Substitutions in a nanobody against a DUF1499 domain-containing protein

Target, a DUF1499 domain-containing protein: MKTGWIGLGAITVYTYSKNNSIPNNLGVHEGRLAKLPYARKGVSTQTNNFEKQIEPMKFKGSLEKSKERIKKIINRYSNSKIIKEEKNYLHVVFESSKMKFKDDVEFYFNEEKKIIDCRSVARVGYYDFKVNRKRYAKIREEYR

Starting nanobody: EVQLVESGGGLVQAGGSLRLSCVASGIITSGRVMAWYRQPPGNERDWVATIFREGTDYADSVKGRFTVSRDNAKNTLYLQMNSLEPEDTATYYCWDHISDIWGQGTLVTVSS

The two are predicted to dock like this:
């Protein structure tokens, strides 16, 4: 019976480890954020998958003003932490209250196009109960 | 394959009007974020206008004079340009956000 127990234990350890590790595919590459995973646990402004698509935001003045506006909104969330900030990029982690599941939210501030792209994805699981979509909708409404 | 083809450029007197068209294939323009850019001779490409699912946005230099719109039946994006000035002289490009594809451009020359 070791194979069955090892399999279950390995799945649990894998899930815990993945939830506590920053994915290696984050960031901006040639104007693009990473593709979404196959599972229904994320949304993106840059996907052509209609069910996972969200709309980008427009700049409010300069890139710097737009980024500061997003940061102010993010800082109102007690369960958020800005992990990385660059001139044209933010990586934010949101953490659920009970299970401490982490979502990675990335913002790309495209100076040339004057738009803000976003990717918001749960680290673990196969379904996020639309948490990533609902959170983005709230942020976008506050950003208006 | 996504293709965007601009047309409607030409020579026009200052104060005049032109309407540019961008015919799309390989995508359905309805509901998509699409935009117009322009490249003045010897200069970098500048943003002109963006159309969202609901709403539009314009560069300050063209606000009130230019209108971006689309005709879903013709799968076409438009740029109506009124009160044209010599400073509007440029090659105008259509762009689709999702595909990140540009058209080949259409030249607008505004003479004084």
């Amino acid at each position: 019976m070791k194979t069955g127990w090892i399999g279950l234990g390995a799945i649990t350890v894998y899930t815990y480890s993945k939830n506590n590790s920053i994915p290696n595919n984050l960031g901006v590459h040639e104007g693009r954020l990473a593709k979404l995973p196959y599972a229904r646990k994320g949304v993106s402004t840059q996907t052509n998958n209609f069910e996972k698509q969200i709309e980008p935001m427009k700049f409010k003045g300069s890139l710097e003003k737009s980024k500061e506006r997003i940061k102010k909104i993010i800082n109102r969330y007690s369960n958020s932490k800005i992990i990385k900030e660059e001139k044209n990029y933010l990586h934010v982690v949101f953490e659920s209250s009970k299970m401490k599941f982490k979502d990675d939210v990335e913002f790309y501030f495209n100076e040339e196009k004057k738009i803000i792209d976003c990717r918001s994805v749960a680290r673990v699981g196969y379904y996020d109960f639309k948490v990533n979509r609902k959170r983005y909708a709230k942020i976008r409404e506050e950003y208006r | 394959e996504v293709q965007l083809v601009e047309s409607g450029g030409g020579l026009v007197q200052a104060g005049g009007s032109l309407r540019l068209s961008c015919v799309a294939s390989g995508i359905i323009t309805s509901g998509r974020v699409m935009a117009w850019y322009r490249q003045p001779p010897g200069n970098e490409r500048d943003w002109v206008a963006t159309i969202f699912r609901e709403g539009t946005d314009y560069a300050d230099s063209v606000k009130g004079r230019f209108t971006v719109s689309r005709d879903n039946a013709k799968n076409t994006l438009y740029l109506q340009m009124n009160s044209l000035e010599p400073e509007d002289t440029a090659t105008y490009y259509c762009w689709d956000h999702i595909s990140d594809i540009w058209g080949q451009g259409t030249l607008v020359t505004v003479s004084s």

All structures and binding outcomes here were predicted by computer, and none was measured.

1. V33K with W95Y greatly weakened predicted binding. In the starting binder, Val33 in CDR1 rested against target Glu55 and Pro56, and Trp95 in CDR3 against target Lys113 and Ile115. The variant could not be placed reliably, so its contacts were unknown, and the start remained the running best.

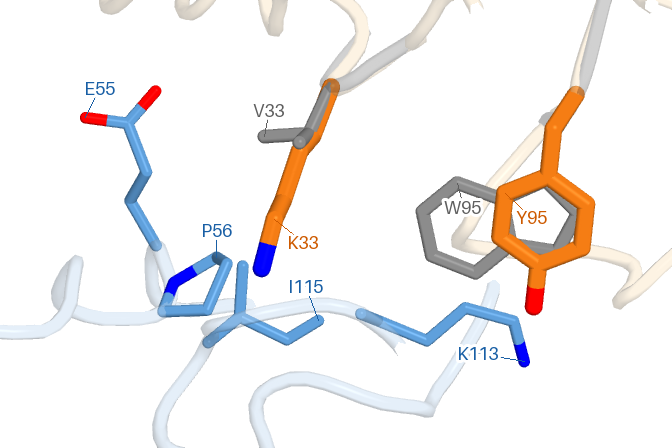
V33K and W95Y overlaid on the earlier pose near target Glu55, Pro56, Lys113 and Ile115, with old side chains gray, new ones orange and target residues blue. In every panel, a dashed line is a polar contact in that particular model; a bond that most other predictions lack is treated as absent in the text.

2. Modelled binding after R53Y and E54W, both in CDR2, deteriorated sharply. Binder Tyr53 lay against target Glu55 without the backbone hydrogen bond that Arg53 had made, and Trp54 only grazed target Glu55 and Arg140. Binder Val33 and Ile98 also lost touch with target Glu55 and Gln46, respectively, so the rings seemingly disturbed more than they added.

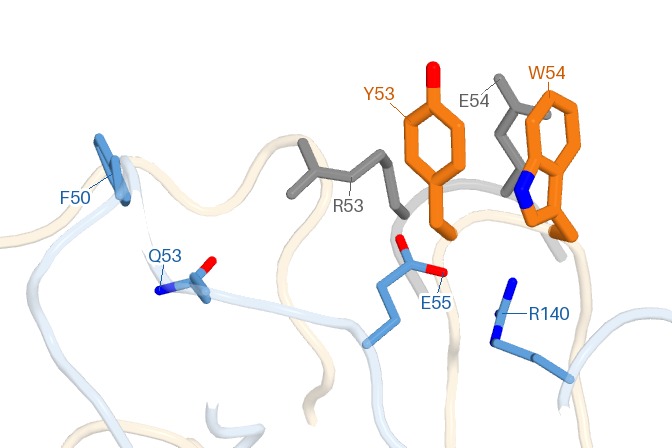
R53Y and E54W beside target Phe50, Gln53, Glu55 and Arg140.

3. When R53P and D57E were introduced into CDR2, predicted binding declined steeply. Binder Glu57 gained a salt bridge to target Lys58, and binder Glu54 gained one to target Arg140 while nearing the like-charged Glu55. However, Pro53, which has no amide hydrogen, lost the backbone bond to target Glu55, a cost that may have outweighed the bridges.

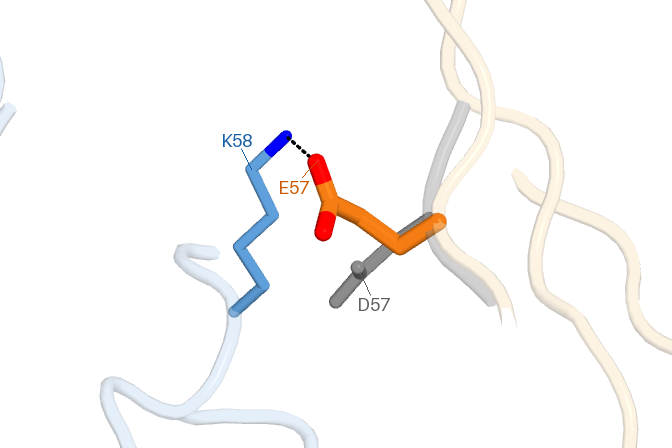
D57E next to target Lys58.

4. The computed effect of W95Q with D100Y was strongly unfavorable. Both original CDR3 residues had held target Lys113, Trp95 by packing and Asp100 through a salt bridge. No dependable binding arrangement emerged, perhaps because the ring and the charge were removed together.

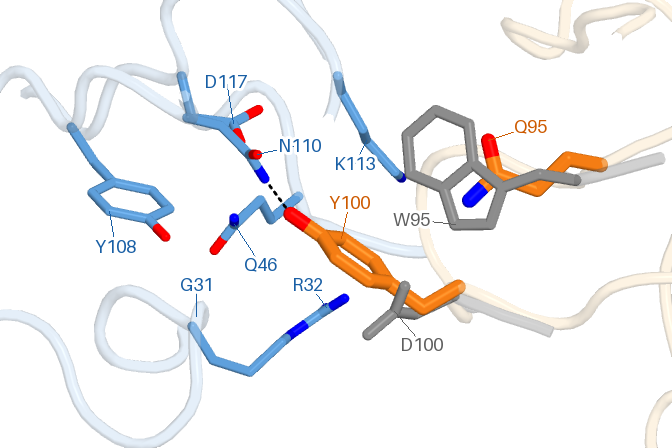
W95Q and D100Y amid target residues including Arg32, Gln46, Lys113 and Asp117.

5. T56W with D100Y was predicted to weaken binding severely. Binder Thr56 in CDR2 had only brushed target Lys58, while a neutral tyrosine at binder position 100 could not keep the salt bridge to target Lys113. The variant's placement was too uncertain to show what either ring did.

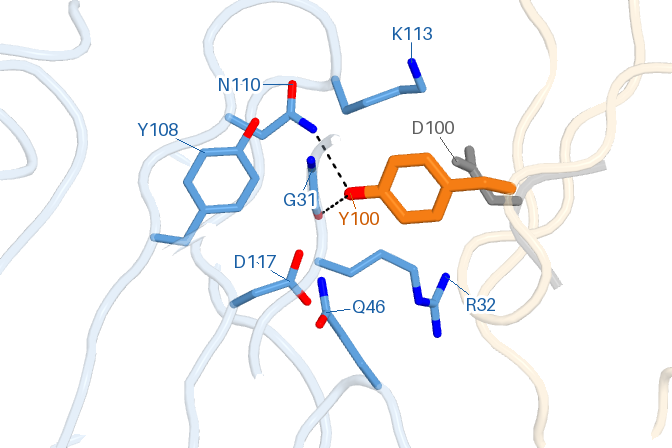
D100Y with nearby target residues, including Arg32, Tyr108 and Lys113.

6. Expected binding after F52R and D100W deteriorated greatly. Binder Phe52 in CDR2 had leaned on target Glu55 and Lys58. No trustworthy complex was obtained, but an arginine near that lysine and the loss of binder Asp100 could both have spoiled the charge match.

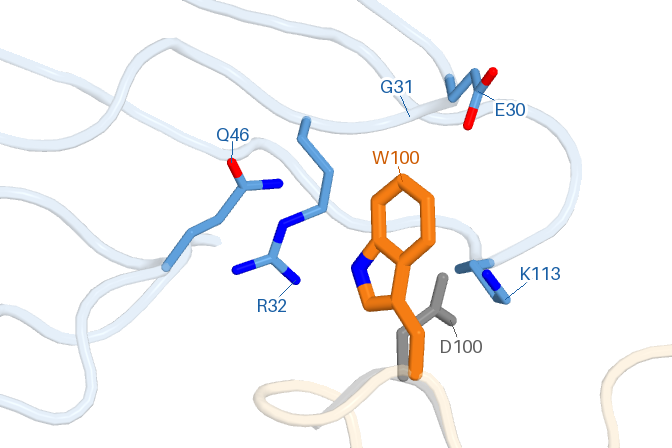
D100W superimposed on the earlier pose, near target Arg32, Gln46 and Lys113.

7. When V33L and R53L entered the running best, still the starting design, predicted binding declined. Binder Leu53 kept the backbone bond to target Glu55, but Leu33 touched only target Pro56, and framework Trp47 came away from target Lys114. The longer side chain at 33 may have shifted the binder.

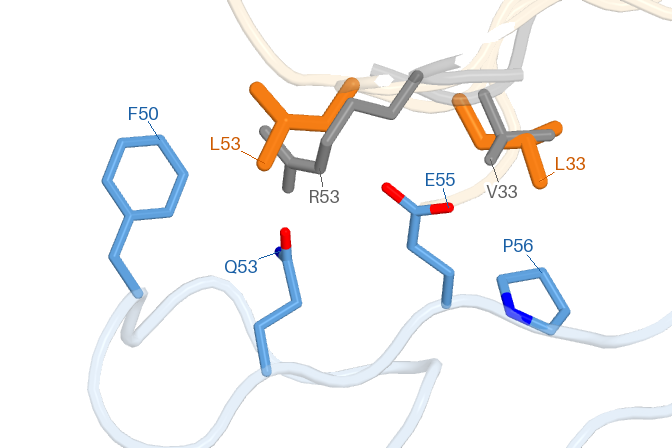
V33L and R53L near target Phe50, Gln53, Glu55 and Pro56.

8. The modelled effect of R53T with I98L was favorable, and the pair was carried forward. Binder Thr53 kept the backbone bond to target Glu55 and added a side-chain hydrogen bond, its hydroxyl suiting the carboxylate. In CDR3, Leu98 retained target Gln46 but gave up Asn48, while binder Phe52 reached target Ile115. Either substitution could have contributed.

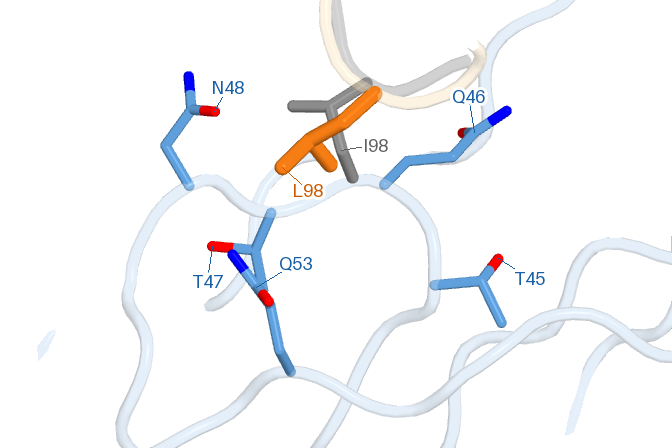
I98L beside target Thr45, Gln46, Thr47, Asn48 and Gln53.

9. V33A with L98I weakened predicted binding by a wide margin. Binder Ala33 made no lasting contact, probably being too short to reach target Glu55 and Pro56. Binder Ile98 traded target Gln46 for Asn48, Gln53 and a backbone bond to Arg32, while binder Trp47 and Phe52 both lost packing.

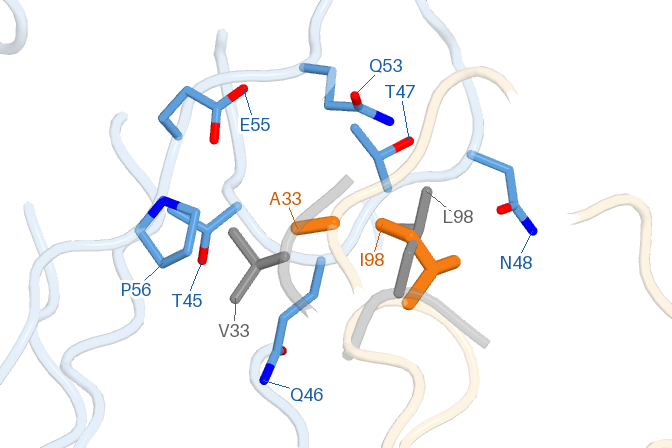
V33A and L98I with target residues including Gln46, Asn48, Glu55 and Pro56.

10. Computed binding after L98I and D100S deteriorated. Binder Ile98 touched more of the target than leucine had, adding Thr47, Asn48 and Gln53. Binder Ser100 hydrogen-bonded to target Arg32, which may have been poor compensation for the lost salt bridge to Lys113.

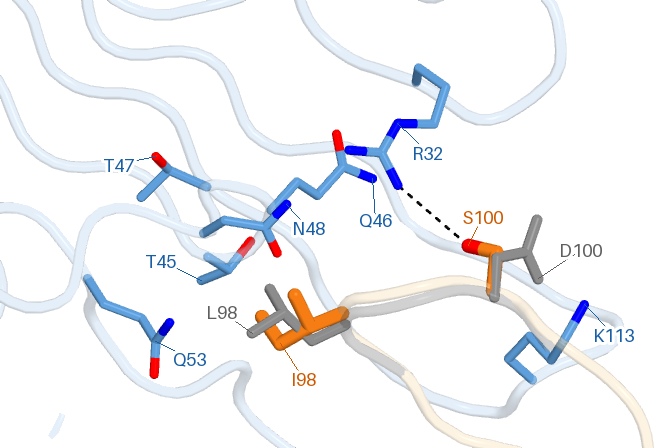
L98I and D100S near target Arg32, Gln46, Asn48 and Lys113.

11. When E54P and D57N were introduced, predicted binding fell sharply. In the running best, Glu54 formed a salt bridge with target Arg144, and Asp57 lay against target Lys58. The variant had no reliable placement. Removing acids that faced basic residues, or constraining CDR2 with proline, could explain that.

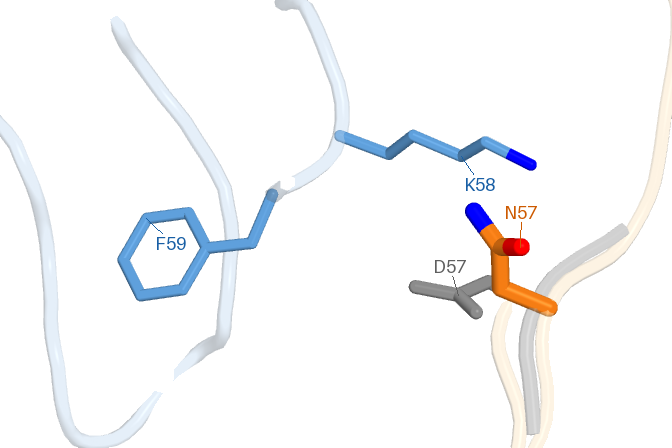
D57N laid onto the earlier pose beside target Lys58 and Phe59.

12. The predicted effect of D57W with H97N was highly unfavorable. Binder His97 in CDR3 had nestled among target Thr45, Pro56 and Ile115 while hydrogen-bonding to Asp117. Asparagine may have filled that space poorly, and tryptophan removed an acid beside target Lys58, but no credible complex was available to check either idea.

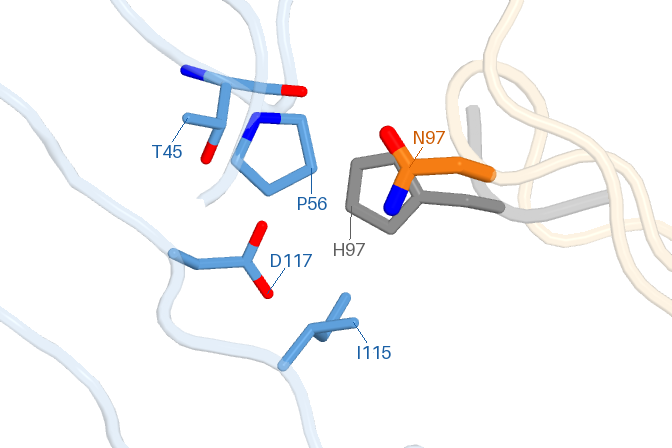
H97N among target Thr45, Pro56, Ile115 and Asp117.

13. F52D with T56V strengthened predicted binding, and both joined the running best. Binder Asp52 still lay against target Glu55 and Lys58 and now formed salt bridges with Lys58 and Arg140. Binder Glu54 also bridged to target Arg140, and binder Thr50 met target Lys58. These gains apparently outweighed the like charge of target Glu55 and reduced packing against Ile115. Binder Val56, like threonine, only skimmed target Lys58, although its contribution was not isolated.

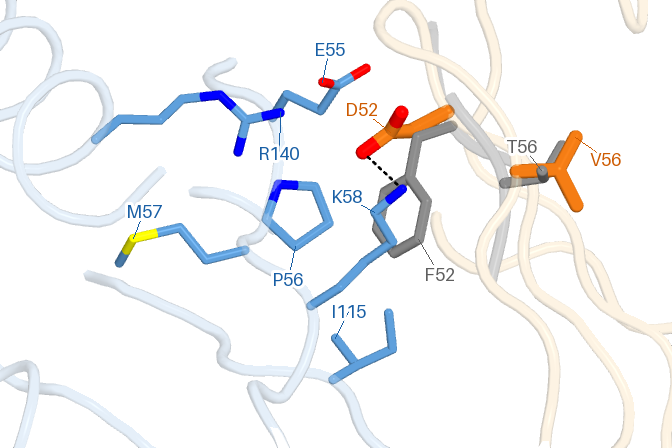
F52D and T56V with target residues including Glu55, Lys58, Ile115 and Arg140.

14. Modelled binding after the reversions T53R and L98I deteriorated. Binder Arg53 formed a salt bridge with target Glu55 in place of threonine's side-chain hydrogen bond and packing, and binder Glu54 drew close to that same acid. Binder Ile98 touched target Gln53 instead of Gln46. The comparison again supported Thr53 and Leu98 as a pair.

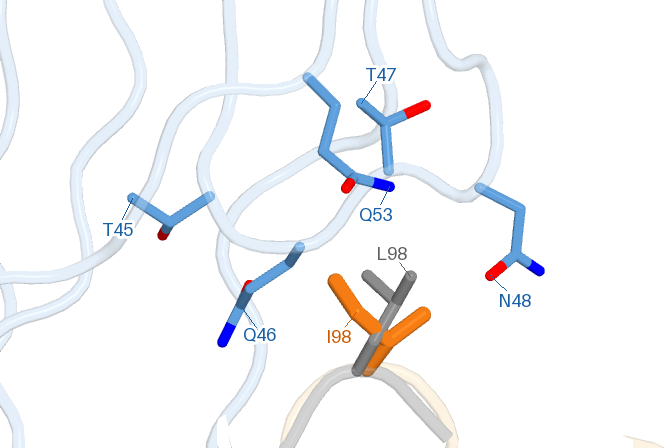
L98I alongside target Thr45, Gln46, Thr47, Asn48 and Gln53.

15. When E54W and W95K were introduced, expected binding dropped steeply. Binder Trp54 lay against target Arg140, Glu141 and Arg144 but lacked glutamate's salt bridges. Binder Lys95 found no stable partner, possibly repelled by target Lys113, which also lost its backbone hydrogen bond with binder Tyr37 and its salt bridge with Asp100.

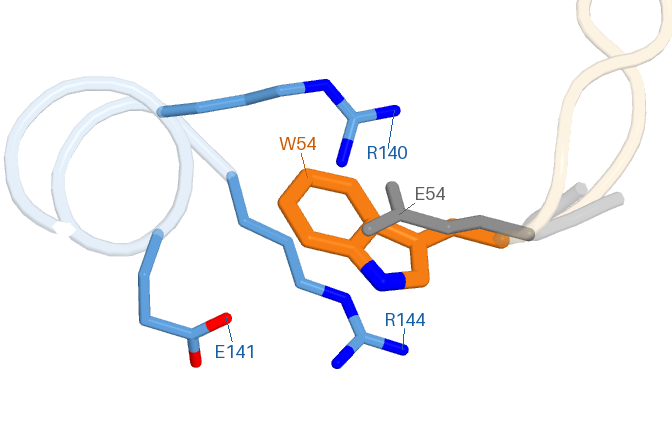
E54W beside target Arg140, Glu141 and Arg144.

16. The computed effect of D57W with W95D was very unfavorable. Binder Asp57 had by now formed a salt bridge with target Lys58, which tryptophan could not make, and a small acid at binder position 95 seemed ill suited to covering target Ile115. The variant's own contacts could not be established.

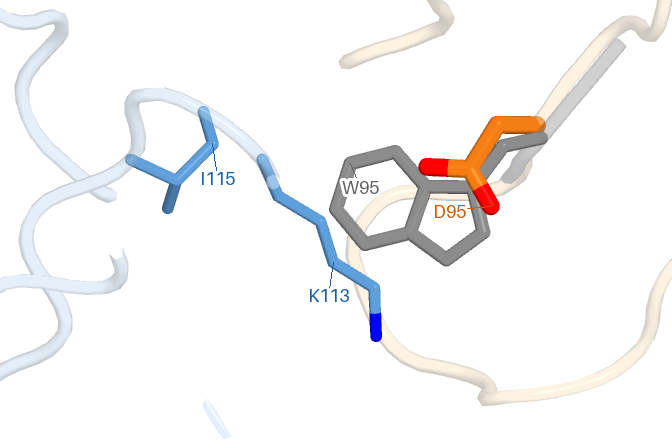
W95D placed on the earlier pose near target Lys113 and Ile115.

17. E54D with V56T weakened predicted binding. Binder Asp54 kept the salt bridges to target Arg140 and Arg144, but the shorter acid sat near target Glu55, possibly adding repulsion. Binder Thr56 made only glancing contact with target Lys58, and binder Leu98 lost target Gln46. Neither substitution was kept.

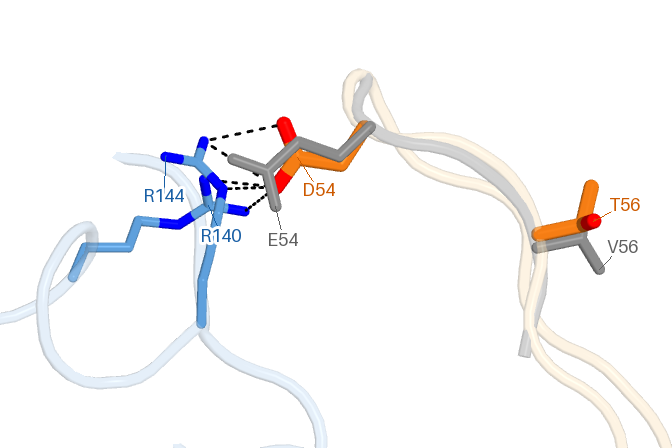
E54D and V56T with target Arg140 and Arg144.

The best design overall was variant 13, which carried F52D, R53T, T56V and I98L and was predicted to bind far better than the start: EVQLVESGGGLVQAGGSLRLSCVASGIITSGRVMAWYRQPPGNERDWVATIDTEGVDYADSVKGRFTVSRDNAKNTLYLQMNSLEPEDTATYYCWDHLSDIWGQGTLVTVSS

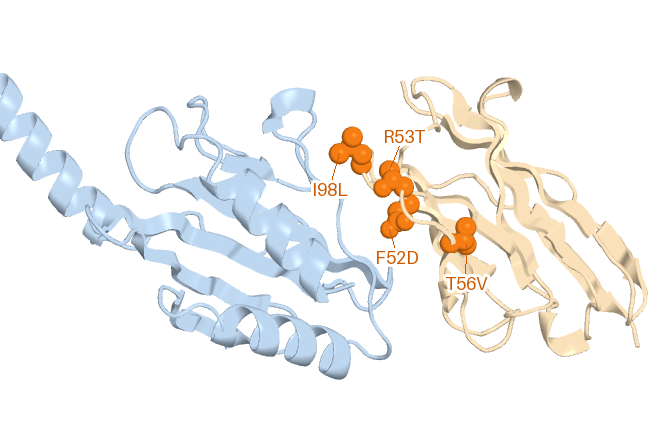
The final complex, with the target pale blue, the binder pale orange and the side chains changed from the start as orange spheres.

The predictions favored an acidic CDR2, with binder Asp52, Glu54 and Asp57 facing target Lys58, Arg140 and Arg144. Target Glu55 was best served in designs with binder Thr53, which hydrogen-bonded through both backbone and side chain. Around target Lys113, they favored the aromatic binder residues Tyr37, Trp95 and Trp102 plus the charge of Asp100. The remaining fit came largely from binder Val33 against target Pro56, His97 bonded to target Asp117, Leu98 against target Gln46, and Trp47 against target Lys114.

The predictions disfavored variants that put proline or new bulky aromatics into CDR2, resized binder Val33, or replaced binder Trp95, His97 or Asp100. Extra contacts, even salt bridges, did not always bring a predicted gain. Because every variant carried two substitutions, these preferences for individual positions remained inferences.